# Side-chain replacements in a nanobody against dephospho-CoA kinase

A lone phenylalanine stood out among the aliphatic, polar and charged side chains of a mostly helical site on dephospho-CoA kinase from Aquificaceae. The binder modelled against this site was a 124-residue nanobody. All structures and binding effects described here were computed, and none was measured.

Target sequence: MQYDWKKYEDKLKALREFLEKADALSPEVEAKLYLPGEEGAEKDAKVPYILLCYYTKENVCHKRKIELFEYYLQEDLKDLISKITSMAEEFAMEIEHSEYGGG

Starting nanobody: QVQLVESGGGLVQPGGSLRLSCAASGFTIDNYLMGWFRQDPGKEREFVAALIVVIDLPAYADSVKGRFTISRDNAKNTLYLQMNNPKPEDTAVYYCARSRRYGDMSAPELYDYWGQGTQVTVSS

Predicted structure:
């Protein structure tokens, strides 16, 4: 659902800073925040999103998109960071399980 | 070897102030979630405050908001808890803790290393 994401500009800026500085999600997962209309963003993006990239040993990047619907941005930044890091950990576990032949 | 050493505890009067320190060694605190917890005898550990150090983002338990401030000094690799206007209910052993993960910051289970604690007593 589309919304006026620019009213959350300060929170999005802080989130971007966290993702860029912390290496916080895990060594194997990179995360980048994209805003609608930003260079490199999907052309049809209607809401901000985080692109997760899990690198395997073959330098293949398995991707997952987390769309930041308004209810994410209505939360305190610390709670949002907690949720995003949990989603990245689950994503990494899914790829590791699939990569090594588990169900 | 990872070590967390708390200091600065003691007796304080209601309405006074006290600053706790947590000296970290064996790692740099910049890359971690750092937290303060407290515990009365016979009770479970209670979340007090946490800091996402890299972006200097604090979180506080409702019971201490506006009275306690978490901070750090990266040059000294040290975490602080400034306790202003303490109440008798704040009497406890205070523990410093570290986590590599950023999940539920209020859950003691998230944290992988703990200090030995420092006693804070607020006179009644």

Numbering runs sequentially along each chain and follows no antibody scheme. In the starting model, the nanobody's CDR2 loop placed Ile52 and Ile55 against that phenylalanine, target Phe18, while Val54 met target Lys21 and Leu57 lay on target Leu77 and Lys78. From CDR3, Tyr102 also reached Phe18, and Met105 rested on Lys78. Each design was made from, and compared with, the parent sequence, meaning the best one found up to that point.

## Tyr102→Thr

Binder Tyr102 lay against target Phe18, Ala24 and Thr85, with its backbone hydrogen-bonded to target Ser82. With threonine there, the design came out far behind in the prediction. No reliable bound arrangement emerged, possibly because so short a side chain could not cover the surface that the ring had.

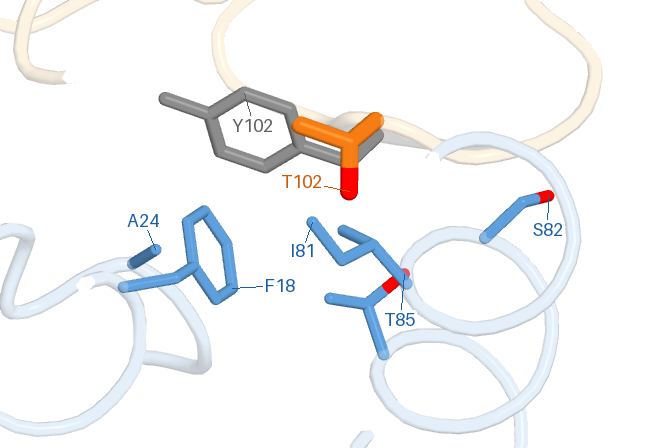
Tyr102→Thr, laid onto the parent's pose, with the old side chain in gray, the new one in orange and target Phe18, Ala24, Ile81, Ser82 and Thr85 in blue. Dashes in these pictures mark polar contacts in a single prediction; the text follows the consensus of the predictions, so the two can differ.

## Tyr102→Ile

Isoleucine offered a purely aliphatic substitute for the same binder ring at target Phe18, Ala24 and Thr85. It underperformed severely in silico. The nanobody again could not be placed with confidence, which suggested that hydrophobicity was insufficient without the reach or flat shape of tyrosine.

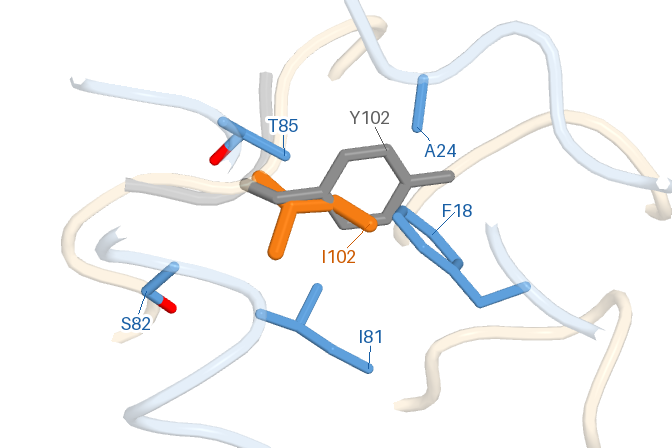
Tyr102→Ile beside target Phe18, Ala24, Ile81, Ser82 and Thr85.

## Asp104→Val

Binder Asp104, in CDR3, only grazed target Ser82. Exchanging it for valine was predicted to be harmless but no help, and the parent sequence stayed. Valine brushed Ser82 just as lightly, so the negative charge appeared to contribute little.

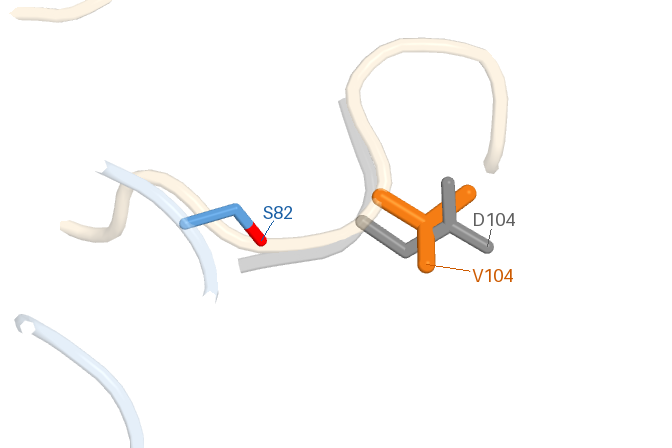
Asp104→Val next to target Ser82.

## Asp104→Phe

Phenylalanine put a large ring where binder Asp104 had skimmed target Ser82. This design fell behind in the prediction. It yielded no dependable pose, leaving the cause uncertain, although the ring may have been too bulky for this part of the loop.

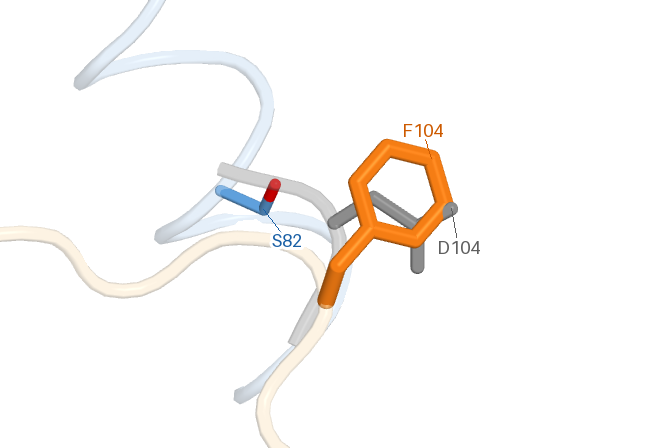
Asp104→Phe with target Ser82.

## Pro58→Ser

In the binder's CDR2, Pro58 made only glancing contact with target Lys78. Its replacement by serine was predicted to be harmful. Serine had no consistent partner on the target. Since proline restricts the backbone, its value may have lain in positioning its neighbours, Leu57 and Ala59.

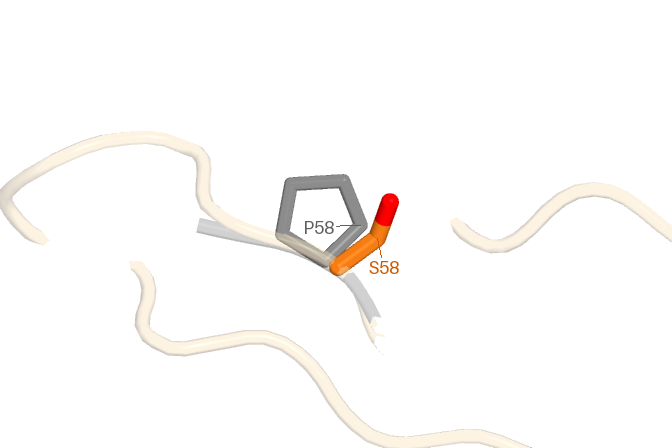
Pro58→Ser, with no target residue near enough to be drawn.

## Ala59→Asp

The methyl group of binder Ala59, also in CDR2, rested against target Lys78. Aspartate in its place outperformed the parent sequence in silico and was carried forward. It still leaned on Lys78. A carboxylate near the positive lysine plausibly improved the charge match, although this model showed no salt bridge between them.

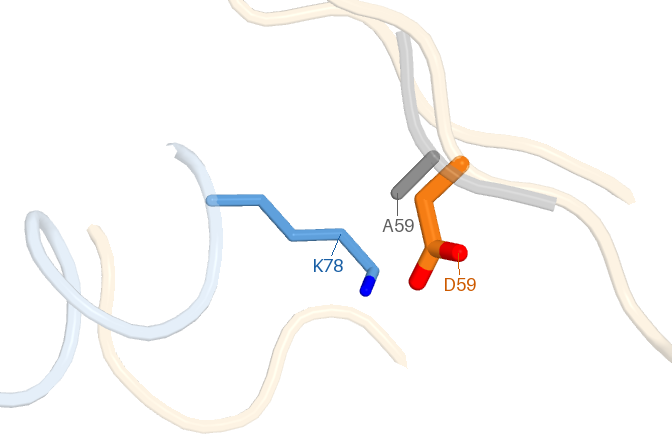
Ala59→Asp beside target Lys78.

## Ile52→Leu

Binder Ile52 sat against target Phe18 and Ile81, and leucine changed its branching without changing its size. The design came out behind the Asp59 parent sequence in the prediction. Leu52 kept Phe18 but lost Ile81. Elsewhere, binder Ile55 reached target Ala14, and the backbone of binder Tyr102 let go of target Ser82. The shape of isoleucine seemed to suit this hydrophobic patch better.

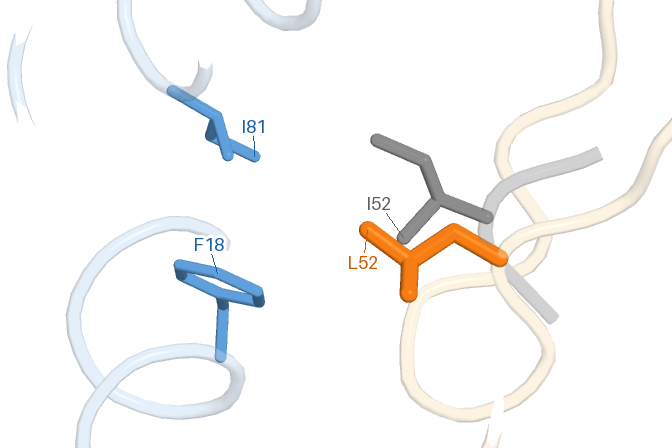
Ile52→Leu with target Phe18 and Ile81.

## Arg101→Ser

Binder Arg101, in CDR3, formed a salt bridge with target Glu89. Shortening it to serine was predicted to be helpful, and Ser101 joined Asp59 in the parent sequence.

The serine hydrogen-bonded to Glu89, and binder Asp59 now made a salt bridge with target Lys78. Binder Tyr102 gave up its contact with target Ala24 and its backbone bond to target Ser82. A compact polar residue may have let the loops settle more comfortably while still engaging the glutamate.

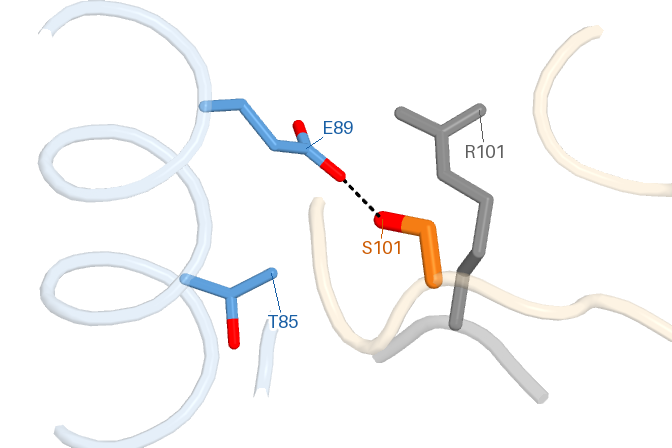
Arg101→Ser near target Thr85 and Glu89.

## Tyr102→Ser

In the updated parent sequence, binder Tyr102 covered target Phe18, Ile81 and Thr85. Serine at this position trailed by a wide margin in the prediction. It retained only Phe18, and the links from binder Asp59 to target Lys78 and from binder Ser101 to target Glu89 disappeared. Binder Asp30 gained a salt bridge and Asn31 a hydrogen bond to target Lys21, while binder Ile55 met target Ala14. The nanobody had apparently shifted without the ring to seat it.

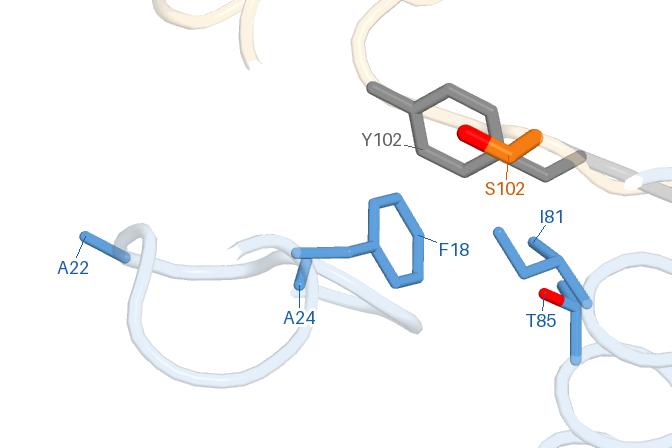
Tyr102→Ser among target Phe18, Ala22, Ala24, Ile81 and Thr85.

## Ser101→Val

Valine removed the hydroxyl of binder Ser101, the residue hydrogen-bonded to target Glu89. The predicted harm was large. Val101 hardly reached Glu89, and binder Asp59 lost its salt bridge, Tyr102 its contact with target Thr85, and Gly103 its backbone bond to target Ser82. Binder Val54 did gain target Phe18. A nonpolar side chain branching close to the backbone probably both forfeited the hydrogen bond and disturbed CDR3.

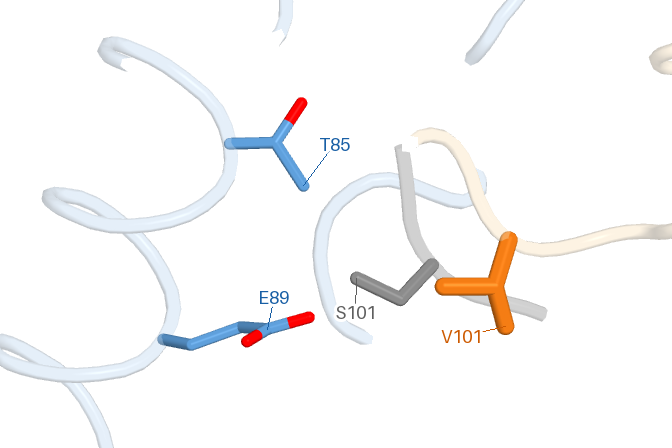
Ser101→Val with target Thr85 and Glu89.

## Ser101→Leu

Leucine brought a longer hydrocarbon to the spot where binder Ser101 engaged target Glu89. It underperformed in silico. Only a faint contact with Glu89 remained, although the backbone of binder Tyr102 regained target Ser82. Leucine's side chain could not hydrogen-bond either, but branching farther from the backbone may have made it less disruptive than valine.

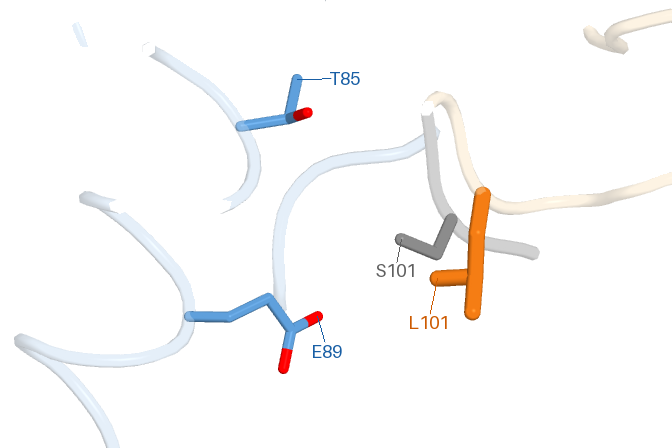
Ser101→Leu beside target Thr85 and Glu89.

## Ser101→Lys

Lysine in place of binder Ser101 set a positive charge opposite its hydrogen-bond partner, target Glu89. The prediction put this design behind the parent sequence. Lysine scarcely touched the glutamate. Binder Asp59 lost its salt bridge, and the backbone bond to target Ser82 passed from binder Gly103 to Tyr102. Together with the arginine result, this suggested that a short polar side chain mattered more than an opposite charge.

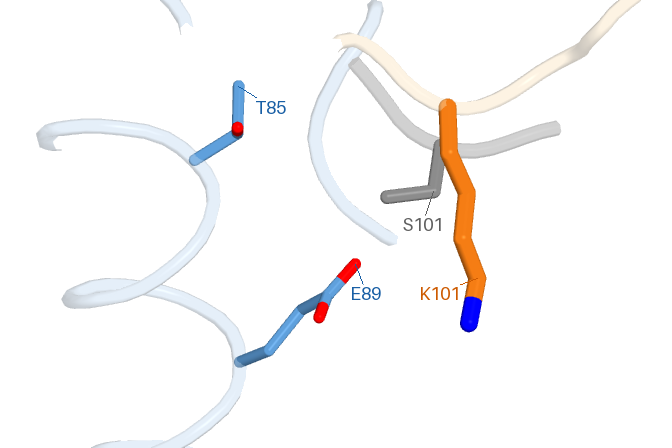
Ser101→Lys near target Thr85 and Glu89.

## Val54→Asn

Binder Val54, in CDR2, lay against target Lys21 and Ala22 in the parent sequence. Polar asparagine was predicted to be harmful there. It held Lys21 but lost Ala22. New hydrogen bonds ran from binder Tyr102 and the Asn31 backbone to Lys21, and from the Tyr102 backbone to target Ser82. They apparently did not make up for the close nonpolar fit of valine.

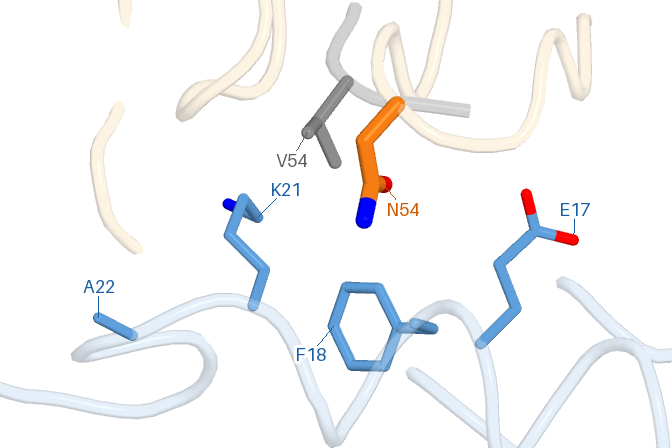
Val54→Asn among target Glu17, Phe18, Lys21 and Ala22.

## Ser101→Glu

Glutamate replaced binder Ser101, the neutral partner of target Glu89. This design fell far behind in the prediction. Glu101 found no lasting contact with the target, and binder Gly103 lost its backbone bond to target Ser82, while binder Tyr102 regained target Ala24. Repulsion between the carboxylates likely added to the cost of a longer side chain.

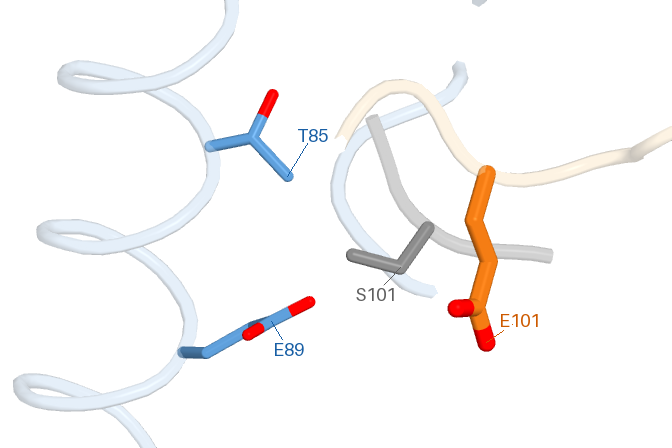
Ser101→Glu with target Thr85 and Glu89.

## Tyr102→Arg

Arginine substituted a long, charged side chain for the ring of binder Tyr102 on target Phe18, Ile81 and Thr85. It underperformed badly in silico. The modelling gave no trustworthy pose. Length alone seemed unable to stand in for an aromatic ring on this largely nonpolar surface.

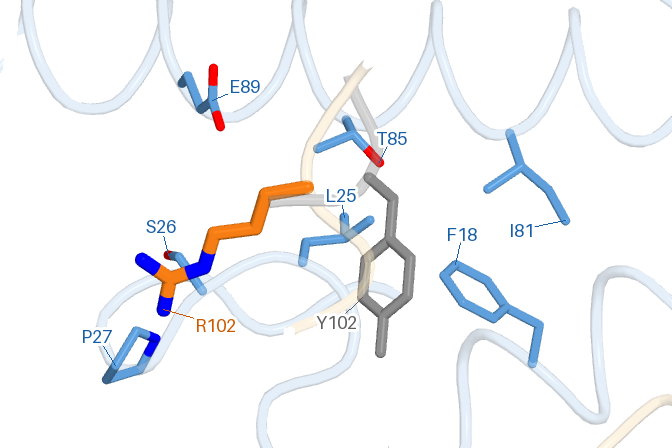
Tyr102→Arg with nearby target residues, including Phe18, Ile81, Thr85 and Glu89.

## Ile52→Leu alongside Asp59 and Ser101

Binder Ile52, still on target Phe18 and Ile81, was changed to leucine again, now in a parent sequence carrying Ser101. The replacement was predicted to be very harmful. This time leucine kept both partners, so the contacts did not explain the result. The two leucine designs together pointed to a finer preference for the shape of isoleucine.

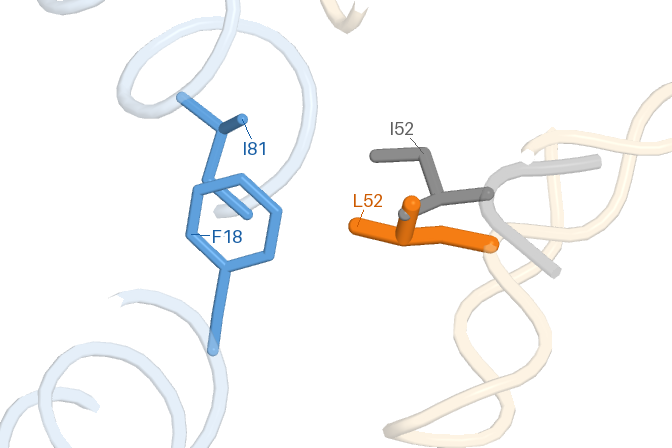
Ile52→Leu beside target Phe18 and Ile81.

## Asp104→Ser

Serine took the place of binder Asp104, which lightly touched target Ser82. The design came out about level in the prediction and was not adopted. Ser104 made no persistent contact, while the backbone of binder Tyr102 recovered its bond to Ser82. As with valine, a modestly sized side chain appeared acceptable at this peripheral position.

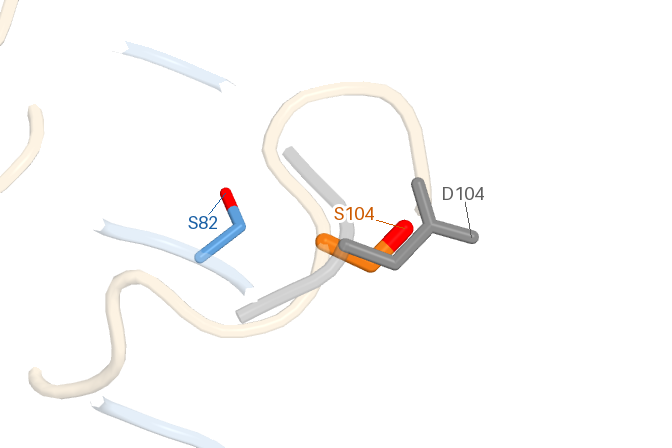
Asp104→Ser next to target Ser82.

## Val54→Met

Methionine lengthened binder Val54, the neighbour of target Lys21 and Ala22, while keeping it nonpolar. In silico, the design underperformed by a large margin. Met54 kept Lys21 and reached target Phe18, but lost Ala22 as asparagine had. The position probably needed compactness as well as hydrophobicity.

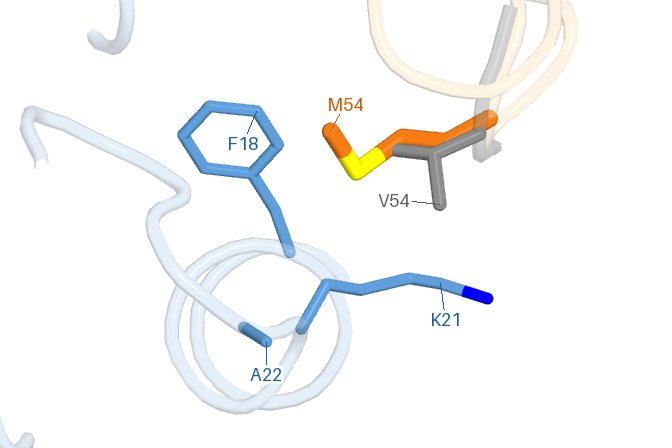
Val54→Met with target Phe18, Lys21 and Ala22.

## Gly103→Ser

Binder Gly103, in CDR3, met the target through a backbone hydrogen bond to Ser82. The serine design came out ahead in the prediction and became the parent sequence.

Ser103 traded that bond for contact with target Thr85 and Ser86. Binder Tyr102 regained both target Ala24 and its own backbone bond to Ser82, although binder Asp59 lost its salt bridge with target Lys78. The small added side chain may have filled space along the helix and helped seat the adjacent tyrosine.

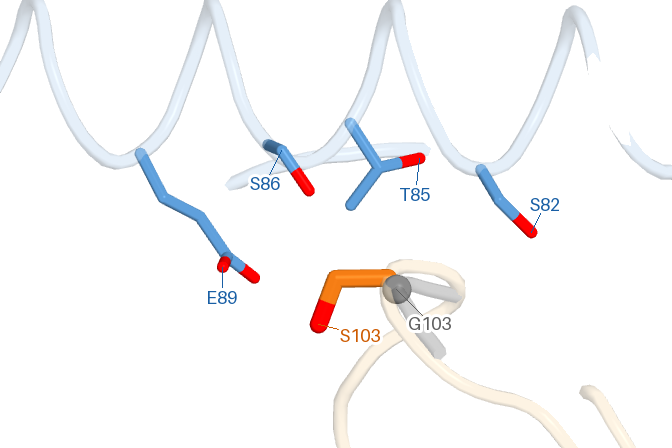
Gly103→Ser among target Ser82, Thr85, Ser86 and Glu89.

## Ala59→Asp + Arg101→Ser + Gly103→Ser

The best design overall combined these three replacements. It came out far ahead of the starting nanobody in the prediction, and its interface was modelled with confidence.

Final nanobody: QVQLVESGGGLVQPGGSLRLSCAASGFTIDNYLMGWFRQDPGKEREFVAALIVVIDLPDYADSVKGRFTISRDNAKNTLYLQMNNPKPEDTAVYYCARSRSYSDMSAPELYDYWGQGTQVTVSS

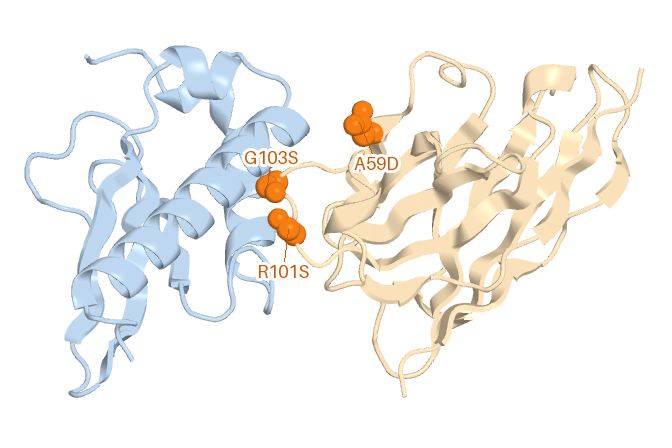
The whole final complex, with the target in pale blue, the binder in pale orange and the side chains that differ from the start as orange spheres.

The predictions favored a closely fitted hydrophobic core around target Phe18 and Ile81, with tyrosine at binder position 102, isoleucine at 52 and compact valine at 54. Binder Ile55, Leu57 and Met105 extended that surface toward target Glu17, Leu77 and Lys78, but were never varied. Around the core, the models preferred short polar side chains: Asp59 beside target Lys78, Ser101 bonded to target Glu89, and Ser103 against target Thr85 and Ser86. Proline was preferred to serine at binder position 58, while 104 accepted aspartate, valine or serine.

The changes to avoid in the binder, by the same predictions, were removing the ring at 102, altering the branching at 52, making 54 polar or longer, putting a bulky ring at 104, and placing a nonpolar, acidic or long basic residue at 101. In these models, extra hydrogen bonds and salt bridges did not compensate for a poorer fit in the core.